The binder covered a largely helical surface on a STAS/SEC14 domain-containing protein from Cytophagales. Exposed hydrophobic side chains on one target helix formed the middle of the site, with polar and acidic residues farther along that helix and on a neighboring loop and helix. All structures and binding outcomes described here were computed from models of the interface, and none was measured.

Target sequence: MKESVFENEFVESFVDQEKGIYCYYWKSANRAMTPEQYQAEITRQANYILQFKPKFVLVDFRASGFIIDPDLQGFVTQSLFQNLINVGTQKLAIIQTEDYILQLSVIQTVNEQKNTQYITQYFSSVEEAEEWFKDKP

Starting binder sequence, 68 residues: QSLIKLSKKEREKIEKEVLELLKKLFKGAQGFDIEKFDFSKLSDDQLIQLYVFLRRKQEKIEKEEKQQ

Predicted starting complex, target first:
Amino acid sequence: MKESVFENEFVESFVDQEKGIYCYYWKSANRAMTPEQYQAEITRQANYILQFKPKFVLVDFRASGFIIDPDLQGFVTQSLFQNLINVGTQKLAIIQTEDYILQLSVIQTVNEQKNTQYITQYFSSVEEAEEWFKDKP
Amino acid sequence: QSLIKLSKKEREKIEKEVLELLKKLFKGAQGFDIEKFDFSKLSDDQLIQLYVFLRRKQEKIEKEEKQQ
């Protein structure tokens, strides 16, 4: 059911078209990304969102080492989160990291996007998030 | 990469400033609960990194407000 979409040293992504789920998982090597590399990876994910038009998106930050600098947070909203709006995504699940500073940078980024039709929630595991996707909006 | 050690007084002062920044920047934010924030889980290095990160966000917001 879950099909591999993309993988490099920083990220791995999958789609389950039957369930309407697009997900990507940050890898620990992402801590070494430059801002430009981060923007390129976010653009890649934003393009997959346009391609698959998922009902549900999951992003896993558990292995991430990349703190989203305030200067980059607007880029994420204008590209990836705007595409969630444009394709009609209903739910965004964030698998949270135990790195407190990194997690705060994720929360700041998510909260910059306003007037969305999608609902965001935070989880400790993929299993919890996938159970949440089954709930009615 | 450097290991920073703070005196008890220095640590307490920075924690107070970080708490005020957290209250300001995360007011009403989903996914953050100030009541559950535990400074004891942060090393001195991590606390300073958090302070710098929060100050940079605060400065970005203030610049954007002045441009309006």
């Amino acid at each position: 059911m879950k099909e591999s979409v993309f993988e490099n040293e920083f990220v791995e992504s999958f789609v389950d078209q039957e369930k309407g789920i697009y997900c990507y998982y940050w890898k620990s090597a992402n801590r070494a990304m430059t801002p430009e590399q981060y923007q390129a990876e976010i653009t890649r994910q934003a393009n997959y969102i346009l391609q698959f038009k998922p009902k549900f998106v999951l992003v896993d930050f558990r292995a991430s080492g990349f703190i989203i600098d305030p200067d980059l947070q607007g880029f994420v909203t204008q590209s990836l989160f705007q595409n969630l709006i444009n394709v009609g995504t209903q739910k965004l699940a964030i698998i949270q990291t135990e790195d407190y500073i990194l997690q705060l940078s994720v929360i700041q980024t998510v909260n910059e996007q306003k007037n969305t039709q999608y609902i965001t929630q935070y989880f400790s595991s993929v299993e919890e998030a996938e159970e949440w996707f089954k709930d009615k909006p | 990469q450097s290991l920073i050690k703070l005196s008890k007084k220095e640590r307490e002062k920075i924690e107070k400033e970080v708490l005020e920044l957290l209250k300001k920047l995360f007011k009403g934010a989903q996914g953050f609960d100030i009541e559950k924030f535990d400074f004891s889980k942060l090393s001195d290095d991590q606390l300073i990194q958090l302070y710098v990160f929060l100050r940079r966000k605060q400065e970005k917001i203030e610049k954007e407000e002045k441009q309006q």

The starting design met this surface with two helices and the loop between them. Binder F26, in helix 1, lay against target L104, I107 and Q108. In the loop, binder F32 and F37 covered target L104 and Y100, respectively, and binder Q30 hydrogen-bonded to the backbone of target T120. Helix 2 placed Q49, L50 and F53 around target I101, followed by R56, K57 and K60 near target D69, P70, D71 and E112.

Each variant was built on, and compared with, the best design up to that point, called the reference. Initially this was the starting design. Below, target residues are identified as such, and all other residues belong to the binder.

With L50R, computed binding went down sharply. In the reference, this helix 2 leucine rested against target I101, whereas the variant could not be placed on the target with confidence. Arginine is long and charged, and it was probably a poor substitute for a compact hydrocarbon side chain on this nonpolar patch.

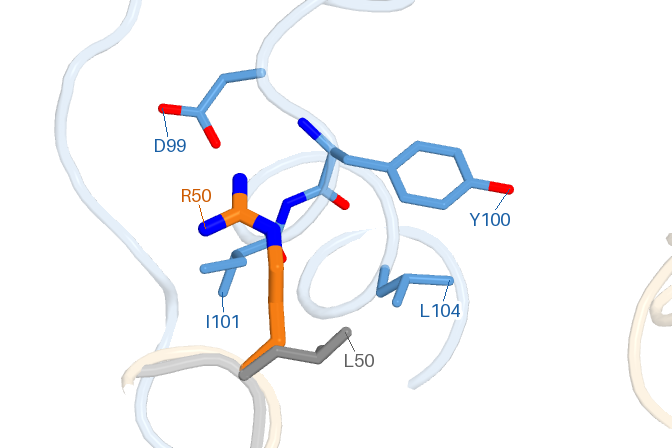
L50R, with the variant laid onto the earlier design's pose, showing the old side chain in gray, the new one in orange and target D99, Y100, I101 and L104 in blue. These views use one predicted model apiece and draw its polar contacts as dashes; the text counts only contacts that most of the models share.

R56T was predicted to be very harmful. R56, farther along helix 2, had formed a salt bridge with target D69, and the threonine variant had no reliable binding arrangement. Threonine is short and neutral, so loss of both the reach and the charge needed to pair with the aspartate was a likely cause.

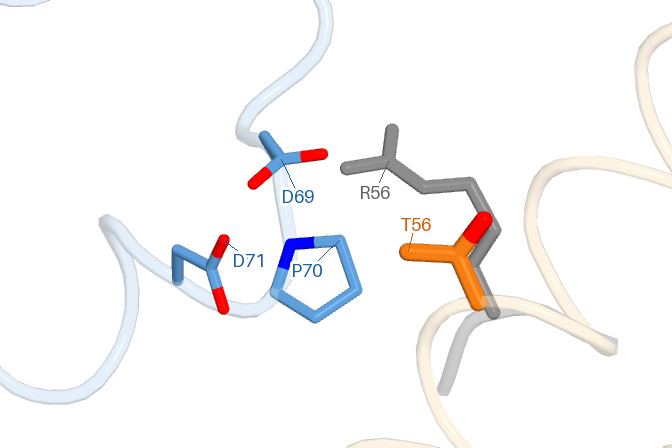
R56T beside target D69, P70 and D71.

The paired loop changes G31Y/F32Y ranked far lower than the reference. G31 had only grazed target I107 and Y122, while F32 had lain on target L104, and the variant's position on the target was uncertain. A large ring in place of glycine could have crowded the loop, and a hydroxyl added at position 32 could have been awkward beside a leucine. This variant did not separate the two effects.

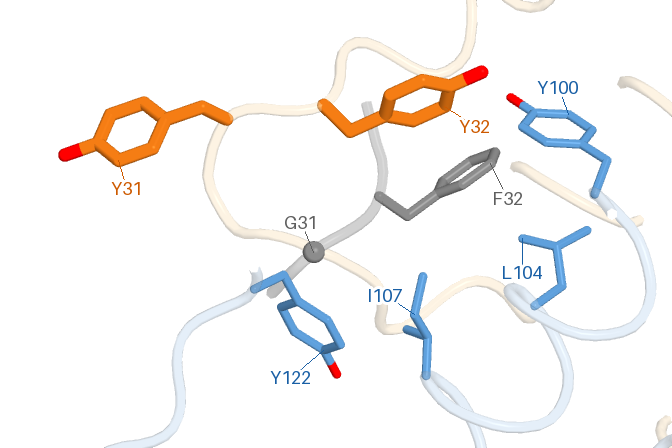
G31Y/F32Y, laid onto the earlier design's pose, with target Y100, L104, I107 and Y122.

L22T/L50R was computed to be unfavorable. L22, in helix 1, had made only marginal contact with target L104, and the second change again removed the leucine from target I101. The drop was smaller than for L50R alone, but neither variant gave a dependable model of the complex, so the difference was weak evidence of any benefit from threonine.

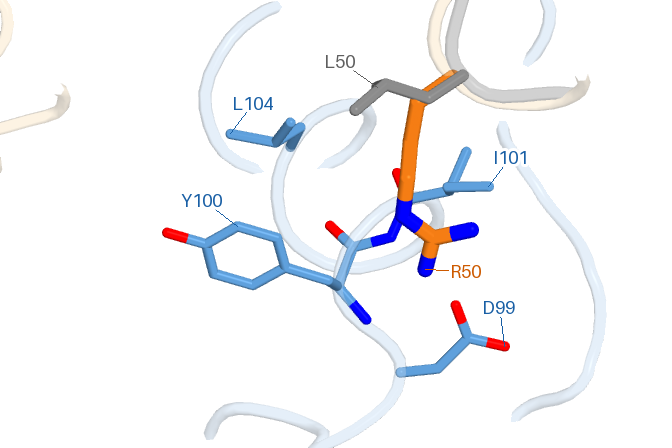
The L50R change of L22T/L50R, laid onto the earlier design's pose, with target D99, Y100, I101 and L104.

F32L/F37R lowered computed binding. The two loop phenylalanines had covered target L104 and Y100, and no convincing placement was found once both were replaced. Leucine offers less surface than an aromatic ring, and arginine brings charge to a largely nonpolar contact, so either change or both could have been responsible.

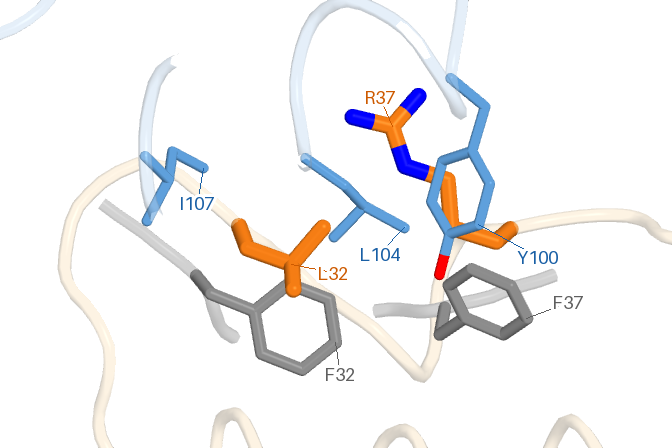
F32L/F37R near target Y100, L104 and I107.

K60E was expected to hurt binding severely. K60, in helix 2, had lain against target P70 and D71, and the glutamate variant's contacts could not be established. Reversing the charge would put a carboxylate near target D71, with target D69 close by, making electrostatic repulsion a plausible explanation.

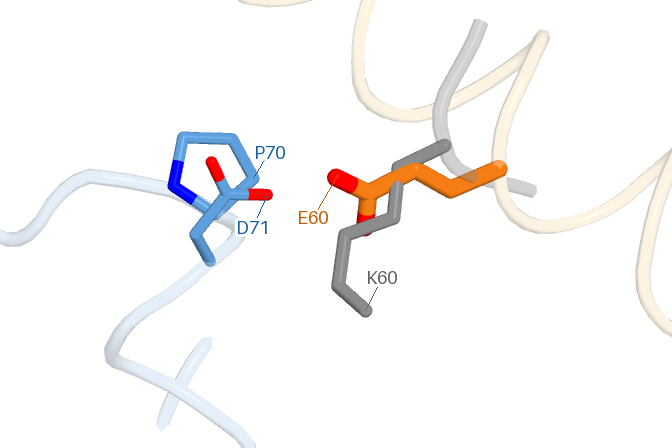
K60E next to target P70 and D71.

F26P/F53M ranked lower. Both phenylalanines had been central to the interface, with F26 against target L104, I107 and Q108, and F53 spanning target I67, P70, I101, S105 and Q108. The variant was not modelled in any trustworthy position. Proline can distort a helix and methionine lacks the broad, rigid face of a ring, but their separate contributions remained unknown.

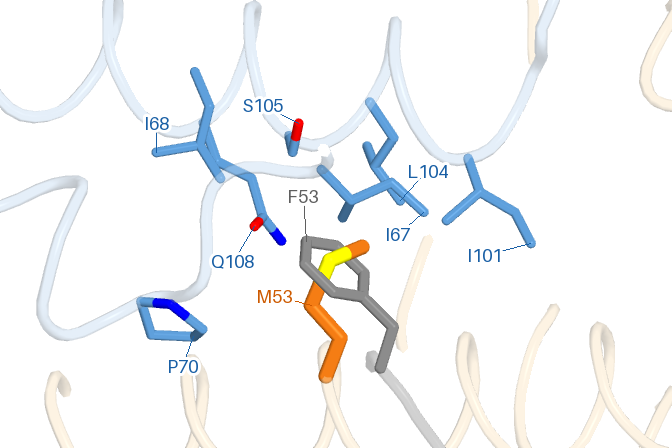
The F53M change of F26P/F53M among target I67, I68, P70, I101, L104, S105 and Q108.

With Y51L/R56K, computed binding went up. Position 51, in helix 2, made no consistent contact with the target as either tyrosine or leucine. At position 56, arginine had paired with target D69, whereas lysine lay along target D69 and P70 and formed salt bridges with both target D69 and D71. This fuller engagement of the acidic patch could have explained the gain, although an indirect effect of Y51L could not be excluded. Both changes were carried into the new reference.

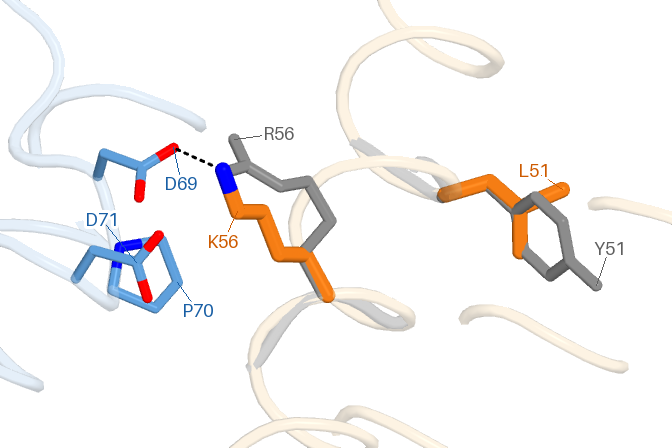
Y51L/R56K, with target D69, P70 and D71.

Q49Y was predicted to be helpful. The helix 2 glutamine had contacted target I101, and tyrosine kept that contact while extending to target I67. Elsewhere, F32 gained contact with target I107. An aromatic ring probably covered the two isoleucines better than a polar amide could. The variant became the reference, which now carried Q49Y/Y51L/R56K.

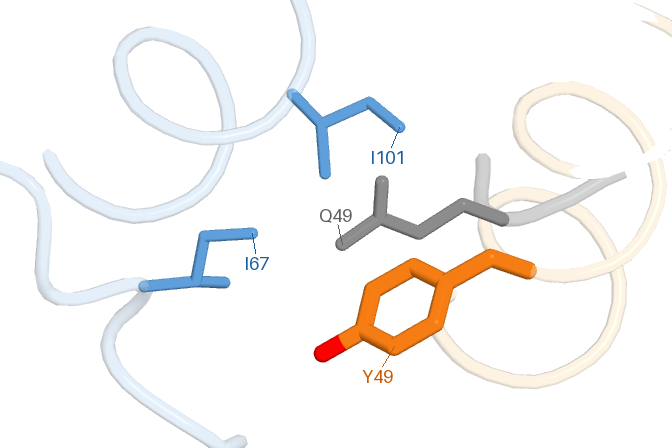
Q49Y with target I67 and I101.

F32L, this time as a single change, was computed to be strongly unfavorable. Phenylalanine had reached both target L104 and I107, but leucine retained only the former. A backbone hydrogen bond between Q30 and target N111 was also lost, as was the contact of L42 with target Y100. New contacts, from Q30 to target Y122 and from K60 to the backbone of target P70, did not compensate. The ring appeared to help seat the whole loop, a role that hydrophobicity alone did not fill.

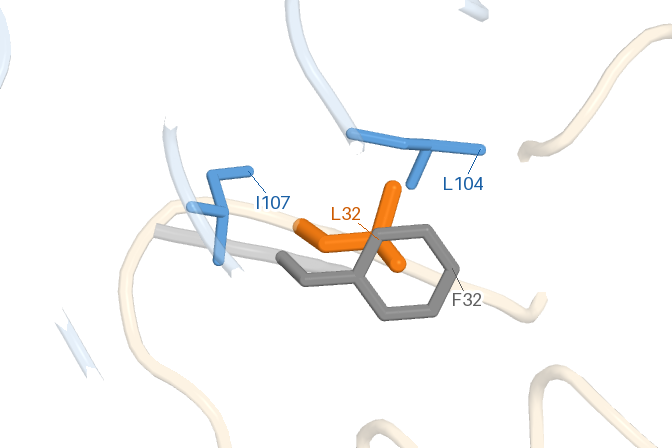
F32L against target L104 and I107.

G31S ranked far below the reference. The loop glycine had only light contact with target I107 and Y122, yet the serine variant could not be positioned reliably. Lost contacts therefore explained little. Together with G31Y/F32Y, the result suggested that this position had little room for a side chain or needed a backbone shape that glycine adopts most easily.

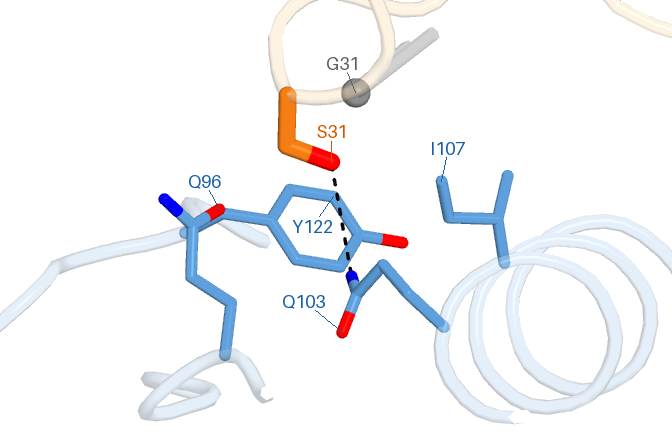
G31S near target Q96, Q103, I107 and Y122.

K41W sent computed binding steeply down. In the reference, this loop lysine lay against target Y100, while the tryptophan variant had no well-supported arrangement on the target. Lysine can drape its flexible chain over an aromatic ring and leave its charge in water, a fit that the bulky, rigid indole may not have reproduced.

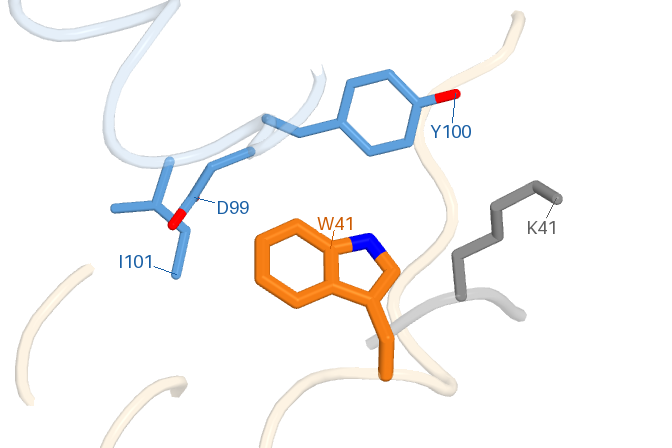
K41W beside target D99, Y100 and I101.

K56I was predicted to be highly harmful. The lysine had bridged target D69 and D71 and touched target P70, and the modelled complex became uncertain without it. Isoleucine, like the threonine tried earlier, is uncharged and branches close to the backbone. Both results pointed to a need for a long, positively charged side chain at position 56.

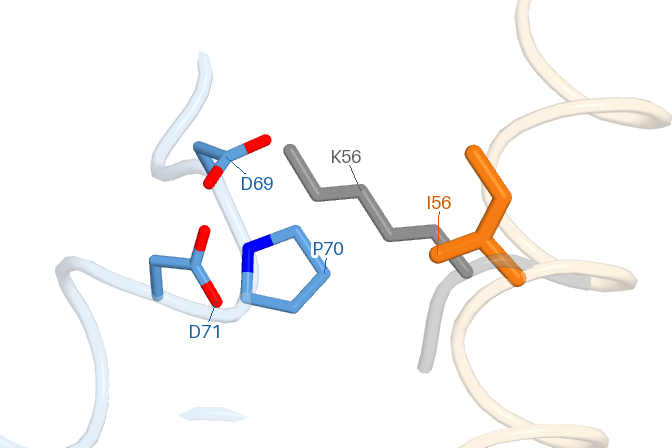
K56I with target D69, P70 and D71.

A29P/Q46E was expected to hurt considerably. A29, in the loop, had only skimmed target I107 and N111, and Q46, in helix 2, had been just within reach of target I101. The variant yielded no dependable placement, and such slight contacts did not account for so large a drop. Proline may have restricted the loop, or the added negative charge may have been unwelcome near the hydrophobic patch.

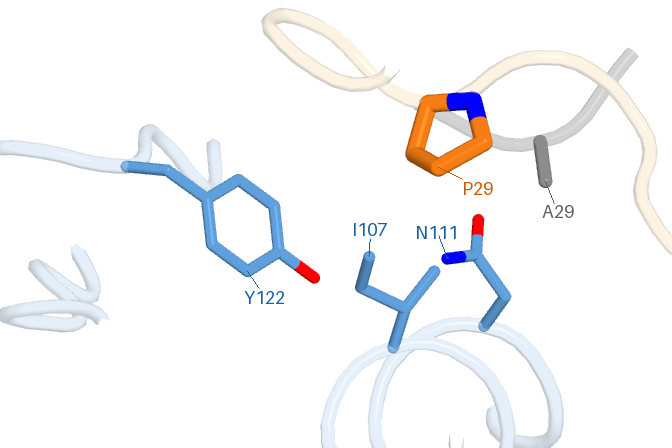
The A29P change of A29P/Q46E, laid onto the earlier design's pose, with target I107, N111 and Y122.

For Y49K, computed binding went down by a wide margin. Tyrosine had covered target I67 and I101, whereas lysine kept only a glancing contact with the latter. The backbone hydrogen bond between Q30 and target N111 also disappeared. Tyrosine had now outranked both glutamine and lysine, consistent with a preference for a broad ring over a slender chain with a polar tip.

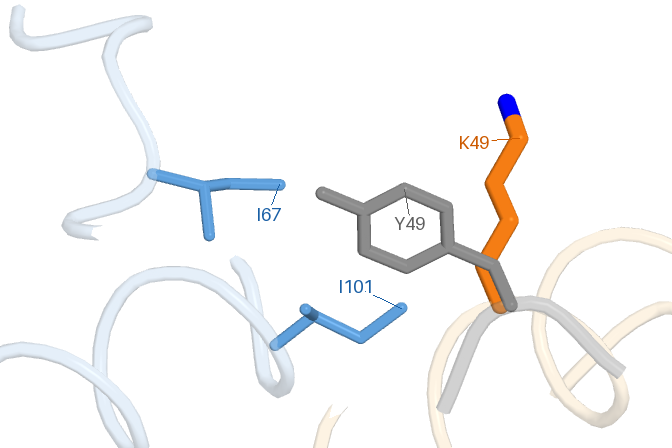
Y49K near target I67 and I101.

K41T ranked much lower. It replaced the loop lysine that lay on target Y100, and the resulting binding geometry was unresolved. Since a small polar residue and a large aromatic one had both fared badly here, size alone was an unlikely explanation. The flexible reach of lysine, its positive charge or both may have mattered.

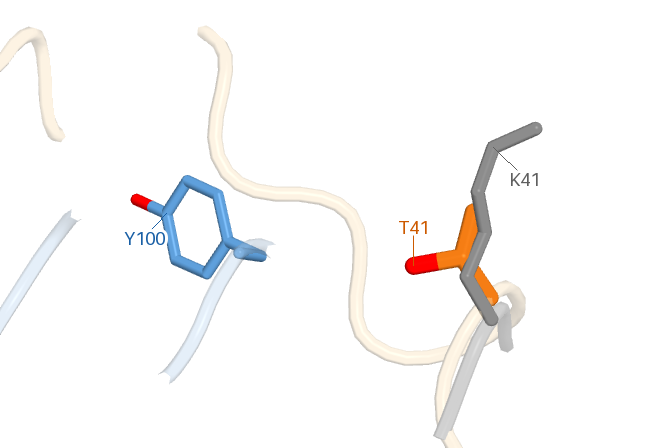
K41T beside target Y100.

L25Q was computed to be strongly favorable. The helix 1 leucine had scarcely contacted target Q108, whereas glutamine formed a hydrogen bond with it. An amide can both donate and accept hydrogen bonds, which probably made it a better partner than a hydrocarbon for this polar neighbor of the hydrophobic patch. The change was kept, giving a reference with L25Q/Q49Y/Y51L/R56K.

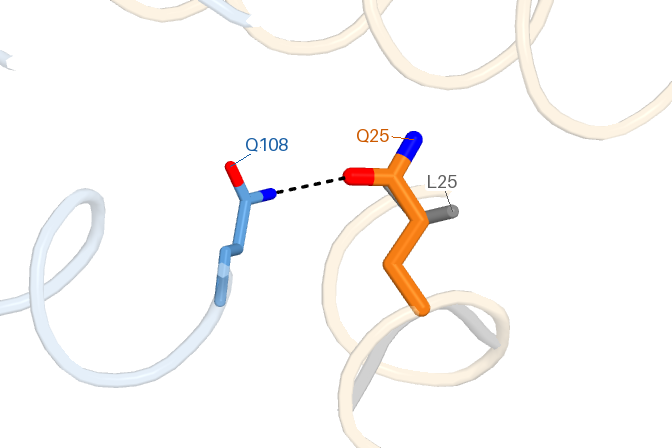
L25Q with target Q108.

F37L was predicted to be harmful. Leucine still touched target Y100 from the loop, as phenylalanine had, but L42 lost its contact with that tyrosine and L50 lost its contact with target L104. As at position 32, the aromatic ring seemed to support the fit of other binder residues as well as making its own contact. The reference was unchanged.

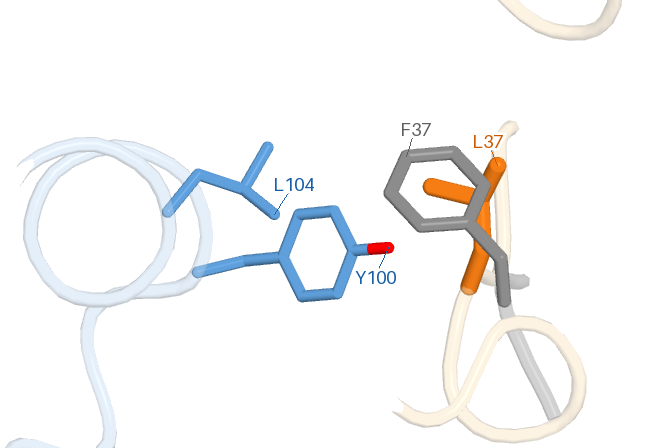
F37L with target Y100 and L104.

The best design overall was L25Q/Q49Y/Y51L/R56K, which ranked far higher than the starting design in predicted binding and had a confidently modelled interface.

Final binder sequence: QSLIKLSKKEREKIEKEVLELLKKQFKGAQGFDIEKFDFSKLSDDQLIYLLVFLRKKQEKIEKEEKQQ

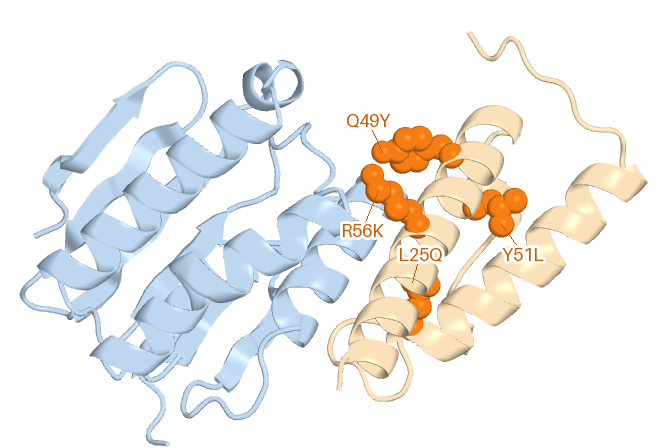
The whole final complex, with the target in pale blue, the binder in pale orange and the side chains that differ from the start as orange spheres.

Taken together, the predictions favored broad nonpolar coverage of target I67, Y100, I101, L104 and I107. Tyrosine at binder position 49, leucine at 50 and phenylalanine at 32 and 37 each outranked the single replacements tried. F26 and F53 were central in the final model, although they were only ever changed together. In the loop, the predictions also favored glycine at 31 and lysine at 41.

Around this hydrophobic center, the preferred side chains matched the target's polar groups. Glutamine at 25 supplied a hydrogen bond to target Q108, and long, positively charged residues at 56 and 60 suited target D69 and D71. K57, which was never varied, hydrogen-bonded to target Q73 and formed a salt bridge with target E112. E64 also lay close to target E112, a possible source of repulsion that remained untested. The predictions argued against charged residues at 49 and 50 facing target I101, against removing or reversing positive charge beside the target's aspartates, against shrinking the loop's aromatic rings to leucine, and against adding a side chain at position 31.